The starting design was a nanobody (VHH) of 122 residues, modelled against a bacterial cyclase with its CDR3 lying along a target strand and its CDR2 and framework over the neighbouring helical and loop residues.

Target sequence, possibly a single domain: MFTLQIEHKIKDFALWKAAFDRDPVNRAASGVTAYRINQPVDDPHFVVVELDFEQREQAEALLANLQAKVWNSAEAAPALEGTPKTRILQGAA

Starting nanobody: QVQLQESGGGLVQPGGSLRLSCAASGFTGTPTSWSWVRQAPGEGREWVSYINADDGDTYYARSVKGRFTIARDNVKNTLYLLMDSLKSDDTAVYYCAREEYDEDSGINRIHWGQGTQVTVSS

In silico complex, binder last:
């Protein structure tokens, strides 16, 4: 199992969630099996997303699509602030 | 036990029509989306269509827009794909995918059906 972890600042959670729910990367076709959306307990203008995959290449492809098509578009990412920080994590235990 | 059961595939002539169905059962979470995804021989998975479970907004891949229609029946808990003007390029296994949110765990899960074969051949 591989997990794409993404964190970044947001203008507003409801605005961010509406854009996320339009699913511009198409999570199912991208190979996402499950995901979690969290916020820091003390920062409502920040989001942490973790997306699970069976194959590492699927996580890498989705990240590339986000960078190329979503995060540089105010229409696709109207709530995005700053530059997302990302990691691709492998199950360790 | 979560299940998605697809049906309605088959052999059809170019220009023909088919209606695919996907019946959902055993889900306990909140549905967030439904999708159709297809896979042609030797190809990766290709997204076909998507419906948002909350507002009912629909989206289509460029290759099928104007020819395919996604629809749902919330009473029967069933997703449909109405396919018109079928082409040989539409030949694939068509999968239903359904996303649901489990409030207790905070996890969104994506579930898949077994697929149904659509073959467009003269």
């Amino acid at each position: 199992m591989f997990t794409l972890q993404i964190e970044h600042k947001i203008k507003d959670f409801a605005l961010w969630k509406a854009a996320f729910d339009r699913d511009p990367v198409n999570r199912a076709a991208s190979g996402v099996t499950a995901y979690r959306i969290n916020q820091p307990v003390d920062d409502p203008h920040f989001v942490v997303v973790e997306l699970d995959f069976e194959q590492r290449e699927q996580a890498e492809a989705l990240l590339a699509n986000l960078q190329a098509k979503v995060w540089n578009s105010a229409e696709a990412a109207p709530a995005l602030e700053g530059t997302p920080k990302t990691r691709i994590l492998q199950g360790a235990a | 036990q979560v299940q998605l059961q697809e049906s309605g595939g088959g052999l059809v002539q170019p220009g023909g029509s088919l209606r695919l169905s996907c019946a959902a059962s055993g889900f306990t979470g909140t549905p967030t989306s439904w999708s159709w995804v297809r896979q042609a021989p030797g190809e990766g998975r290709e997204w076909v269509s998507y419906i948002n479970a909350d507002d009912g907004d629909t989206y289509y891949a460029r290759s099928v827009k104007g020819r395919f229609t996604i629809a749902r029946d919330n009473v029967k808990n069933t997703l449909y794909l109405l396919m018109d003007s079928l082409k040989s390029d539409d030949t694939a296994v068509y999968y239903c995918a359904r996303e649901e949110y489990d409030e207790d765990s905070g996890i969104n899960r994506i579930h898949w059906g077994q697929g149904t074969q659509v073959t467009v051949s003269s």

The structures and binding effects described here all came from prediction, so they are presumably fair guesses, but none was measured. Residues are numbered sequentially along each chain, not by an antibody scheme.

In CDR3, Asn108 and Ile110 made backbone-to-backbone hydrogen bonds with target Tyr35 and Thr33, respectively, and Ile110 rested against target Arg27, Ala28 and Val32. Binder Glu99 bonded to Tyr35 and formed a salt bridge with Arg27, while Tyr50 in CDR2 lay on target Asp23. Framework residues Val37, Trp47 and Trp112 covered target Ala29, Asn26 and Ala28.

The first step combined Asn52Arg and Ala53Val in CDR2 with Asn108His, and predicted affinity increased. His108 kept the backbone pairing, packing and a hydrogen bond with target Tyr35. Arg52 only grazed target Asp21 and Arg22, and Val53 made no lasting contact. Several interactions disappeared, including the Glu99 salt bridge, so the contacts do not explain the gain. All three edits entered the parent sequence, the best design so far.

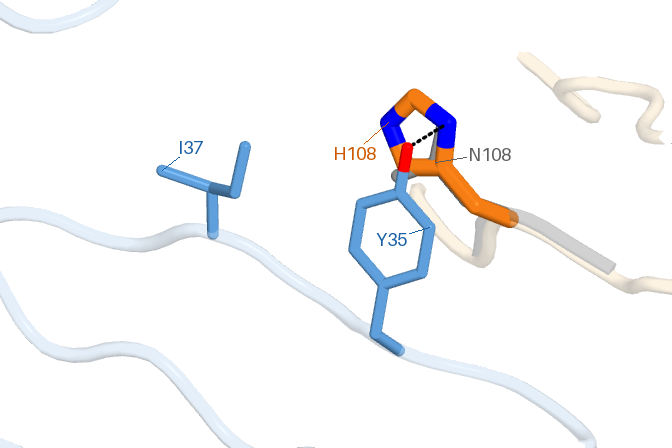
Asn108His beside target Tyr35 and Ile37, with the old side chain gray, the new one orange and target residues blue. Throughout, dashed lines are the polar contacts of just the one model drawn; the discussion ignores those that don't recur across predictions.

His108Met came next and produced a large predicted loss. Methionine preserved the backbone pairing and still leaned on target Tyr35, but the additional hydrogen bond was gone. This suggested that, in this parent, the polar imidazole supplied something that hydrophobic packing could not replace. Histidine stayed.

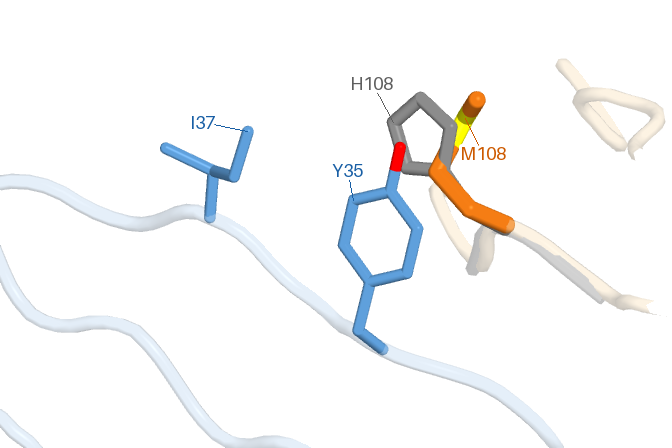
His108Met with target Tyr35 and Ile37.

Pairing Tyr50Arg with Ile107Pro in CDR3 left predicted affinity about the same. Arg50 retained the tyrosine's hydrogen bond to the backbone of target Arg22, adding a salt bridge to Asp23 and a hydrogen bond to Asn26. Pro107 settled against target Arg36, where isoleucine had only brushed the strand. The extra contacts brought no net benefit, and neither edit was kept.

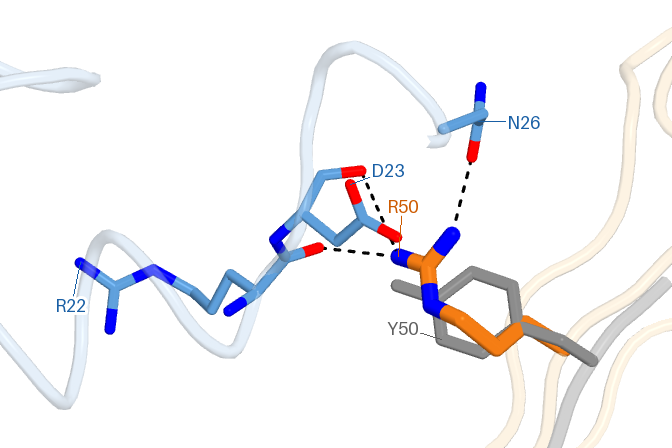
Tyr50Arg among target Arg22, Asp23 and Asn26.

A design with Thr30Ile in CDR1 and Glu103Tyr and His108Asn in CDR3 scored below the parent sequence. Positions 30 and 103 had no stable target contact before or after. Asn108 held the backbone pairing with target Tyr35 but lacked the additional hydrogen bond, although it had made one in the starting design. That is a plausible cause, but the three edits were not separated, and all were dropped.

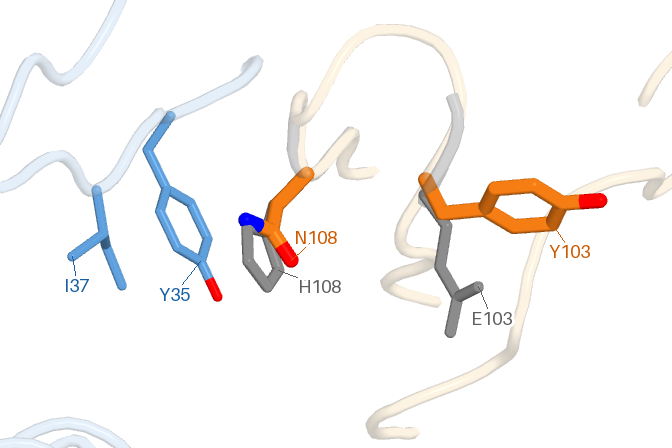
His108Asn and Glu103Tyr, shown with target Tyr35 and Ile37.

Asp55Ser, alone in CDR2, was predicted to boost binding. Neither residue made steady contact with the target, but nearby Arg52 now formed a salt bridge with target Asp21, and binder Ile107 regained its packing against target Arg36. Removing a carboxylate may have freed the arginine or eased the loop's approach to an acidic patch, even though binder Asp54 now sat near Asp21 too. Ser55 was carried forward.

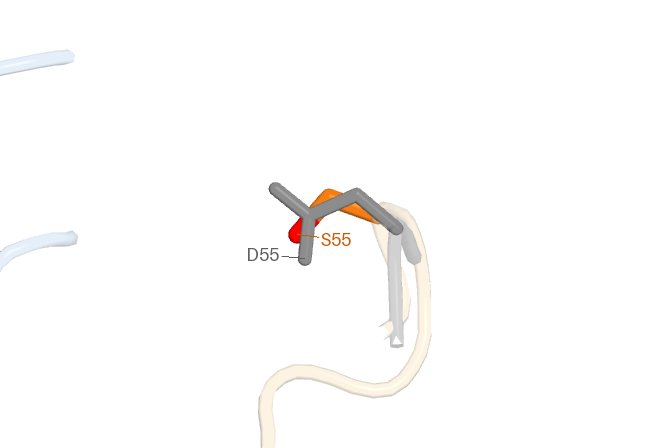
Asp55Ser, with no target residue near enough to be drawn.

With Tyr50Trp and Glu99Ala together, predicted affinity was essentially unchanged. The indole lay against target Arg22 and Asp23, giving up the tyrosine's hydrogen bond to the Arg22 backbone, while Ala99 lost the glutamate's hold on target Tyr35. Either those interactions mattered little or new packing offset their loss. The parent sequence was retained.

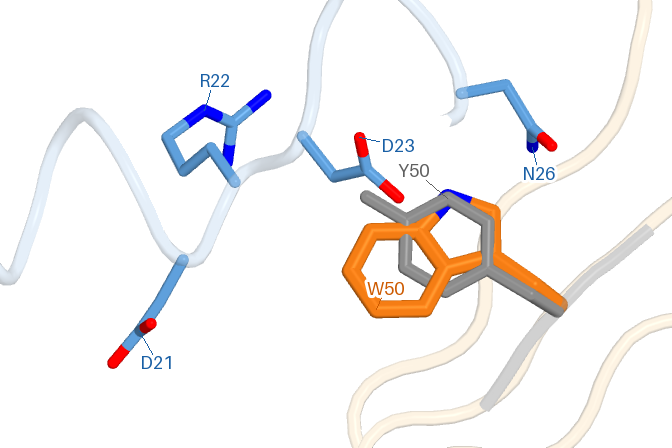
Tyr50Trp with target Asp21, Arg22, Asp23 and Asn26.

His108Met was then tried on the Ser55 background, where it scored level with the parent sequence. In this parent's model, histidine made only the backbone pairing and packing with target Tyr35, both of which methionine reproduced. The edit was not adopted, but the contrast with its earlier large predicted loss suggests that histidine's advantage depended on its extra hydrogen bond being formed.

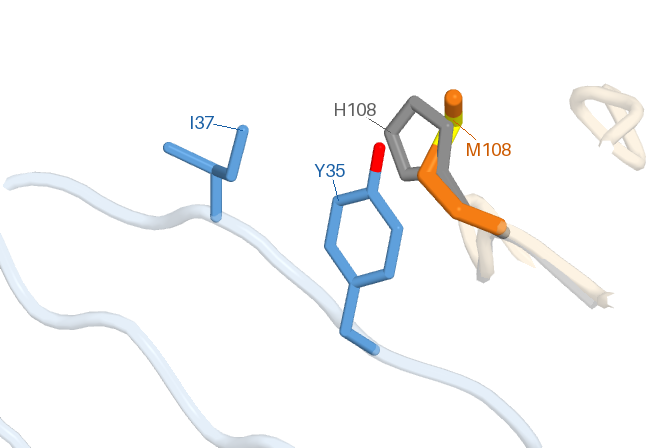
His108Met next to target Tyr35 and Ile37.

Ile107Gln made no appreciable difference to predicted binding. Isoleucine had packed against target Arg36, and glutamine hydrogen-bonded to it instead. Arginine offers both an aliphatic stem and a polar tip, so the two ways of meeting it may have been worth about the same. Ile107 remained.

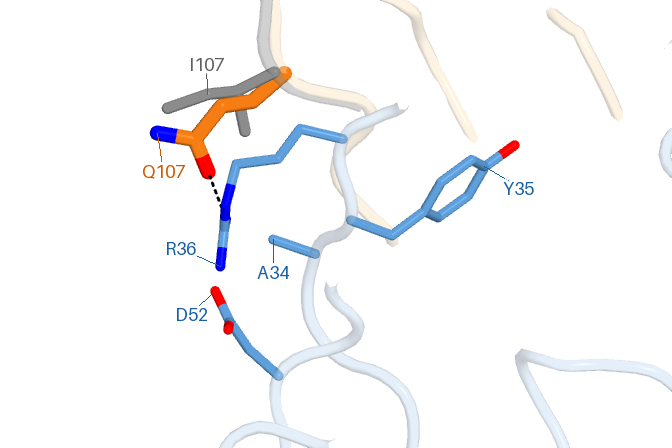
Ile107Gln with target Ala34, Tyr35, Arg36 and Asp52.

The next step was Arg52Phe, and predicted affinity decreased. The ring contacted target Asp21 and Arg22, but the salt bridge to Asp21 was lost. Binder Asp54 no longer sat close to that carboxylate, yet this relief was evidently not enough. Asp21 seemed to prefer a polar partner to a hydrophobic cover, and arginine stayed.

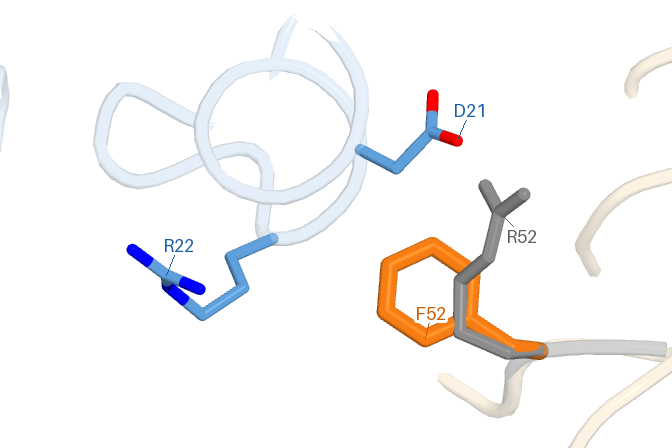
Arg52Phe beside target Asp21 and Arg22.

Tyr50Val, Arg52Lys and Ile110Gly together scored far below the parent sequence. Val50 no longer reached target Arg22 or Asp23, and Lys52 bonded to the backbone of Asp21 in place of the salt bridge. Gly110 kept its backbone bond to target Thr33 but had no side chain to set against Arg27, Ala28 and Val32. Thinning the interface in both CDR2 and CDR3 probably explains the loss, though no single edit can be blamed. All were discarded.

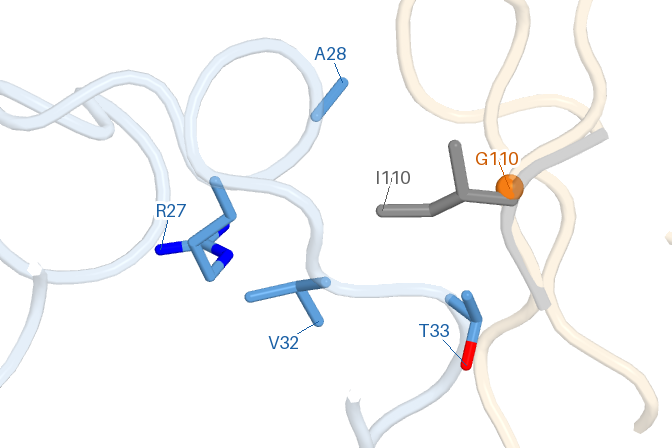
Ile110Gly with target Arg27, Ala28, Val32 and Thr33.

After Asp104Ser in CDR3, predicted affinity held steady. Neither aspartate nor serine engaged the target consistently, so removing this charge had no evident consequence at the interface. The parent sequence did not change.

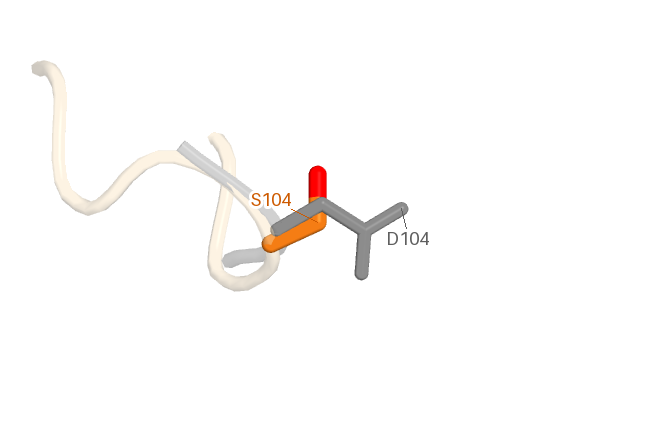
Asp104Ser, with no target residue within drawing range.

Combining Ser33Gly in CDR1 with the same Asp104Ser gave a predicted gain. Neither position had a steady target contact before or after, but binder Glu99 recovered its salt bridge with target Arg27. Since Asp104Ser alone had been neutral, the gain pointed to Gly33, by itself or in concert with Ser104. Glycine may have given the neighbouring loops room to settle. Both edits joined the parent sequence.

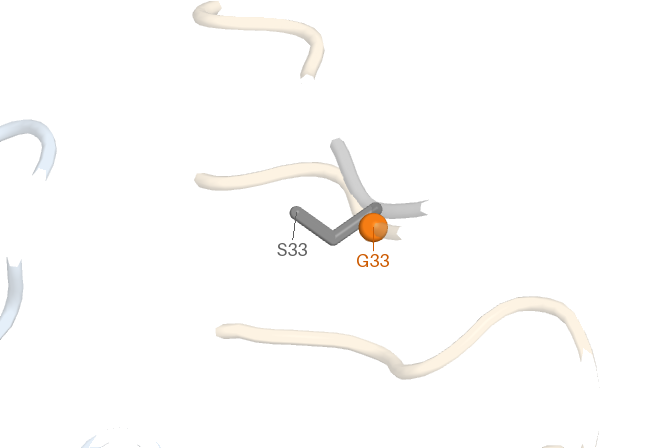
Ser33Gly, with no target residue close enough to appear.

Ser105Thr scored about the same as this new parent. The added methyl group fell in a stretch of CDR3 where neither side chain made lasting contact with the target, and the edit was left behind.

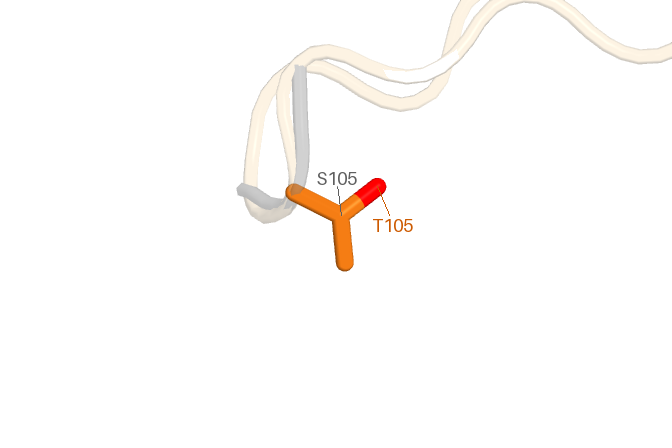
Ser105Thr, without any target residue near enough to show.

Ala97Trp and His108Ala, both in CDR3, were predicted to diminish binding. Where Ala97 had only skimmed target Ala28, tryptophan pressed against Val25 and Ala28. Ala108 kept the backbone pairing with target Tyr35 but lost the additional hydrogen bond, which histidine made in this parent. The nanobody also shifted: its Trp47 and Tyr50 left target Asn26 and Asp23 for the region around Val25, and its Val37 came off Ala29. Bulk at the base of CDR3 may have displaced it, though the lost bond could also have contributed. Neither edit was kept.

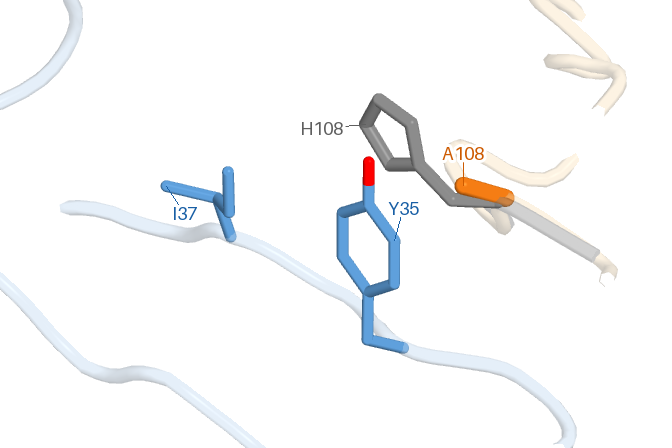
His108Ala with target Tyr35 and Ile37.

A step comprising Arg52His, Gly106Ile and Ile110Tyr left predicted affinity roughly where it was. His52 met target Asp21 with a hydrogen bond instead of a salt bridge, and avoided arginine's proximity to the positive target residues Lys17 and Arg27. Position 106 in CDR3 remained peripheral. Tyr110 hydrogen-bonded to Arg27 and spread across target Ala28, Val32, Thr33 and Tyr35, while binder Glu99 lost its salt bridge. These exchanges may have cancelled out, and the parent sequence stood.

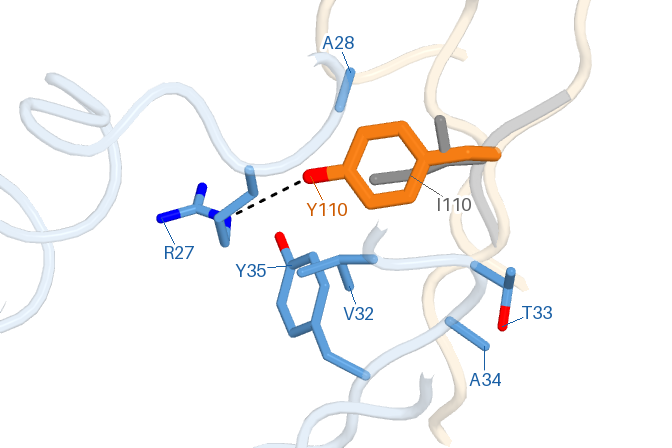
Ile110Tyr among target Arg27, Ala28, Val32, Thr33, Ala34 and Tyr35.

Predicted affinity was lower with Ser35Asn in CDR1 and Arg52Asn in CDR2. Binder Asn35 made firmer contact with target Ala28 than serine had, but Asn52 scarcely reached target Asp21, and binder Tyr50 came away from target Asp23. As with phenylalanine, losing a polar partner for Asp21 was a likely cause, although the two edits were not tested apart. Both were dropped.

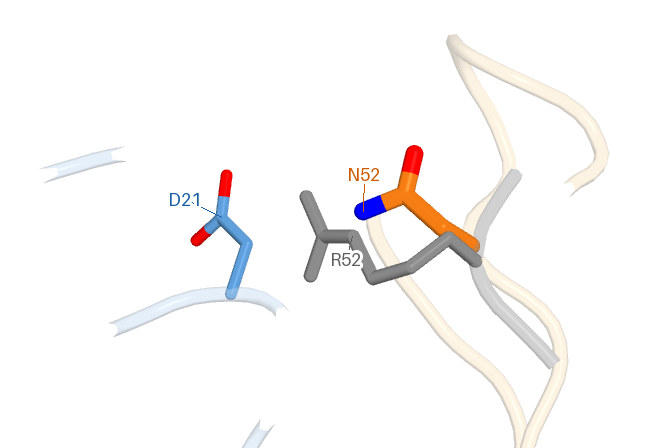
Arg52Asn beside target Asp21.

The best design overall carried Ser33Gly, Asn52Arg, Ala53Val, Asp55Ser, Asp104Ser and Asn108His. Its predicted affinity was far higher than that of the starting nanobody, and its interface was modelled with confidence.

Final sequence: QVQLQESGGGLVQPGGSLRLSCAASGFTGTPTGWSWVRQAPGEGREWVSYIRVDSGDTYYARSVKGRFTIARDNVKNTLYLLMDSLKSDDTAVYYCAREEYDESSGIHRIHWGQGTQVTVSS

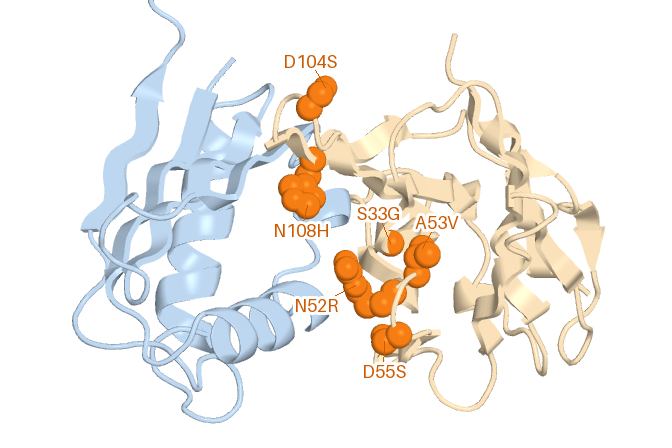
The whole final complex, with the target pale blue, the binder pale orange and side chains that differ from the start as orange spheres.

For this target, the predictions favored a CDR3 whose backbone pairs with target Tyr35 and Thr33 through positions 108 and 110. Histidine was the most dependable choice at 108, apparently because it can add a hydrogen bond to Tyr35. Position 110 seemed to need a substantial side chain over target Ala28 and Val32, with isoleucine retained and tyrosine tolerated in combination. At 52, the preference was for a polar residue that reaches the side chain of target Asp21, as arginine and histidine did. Binder position 50 accepted large side chains against target Asp23, and 107 accepted either packing or hydrogen bonding with target Arg36. Binder Glu99 and framework Val37, Trp47 and Trp112 completed the interface, and Ser55 and probably Gly33 helped indirectly. The predictions argued against phenylalanine at 52 and, less certainly because the edits came in groups, against asparagine there, small residues at 50, 108 or 110, and bulk at 97.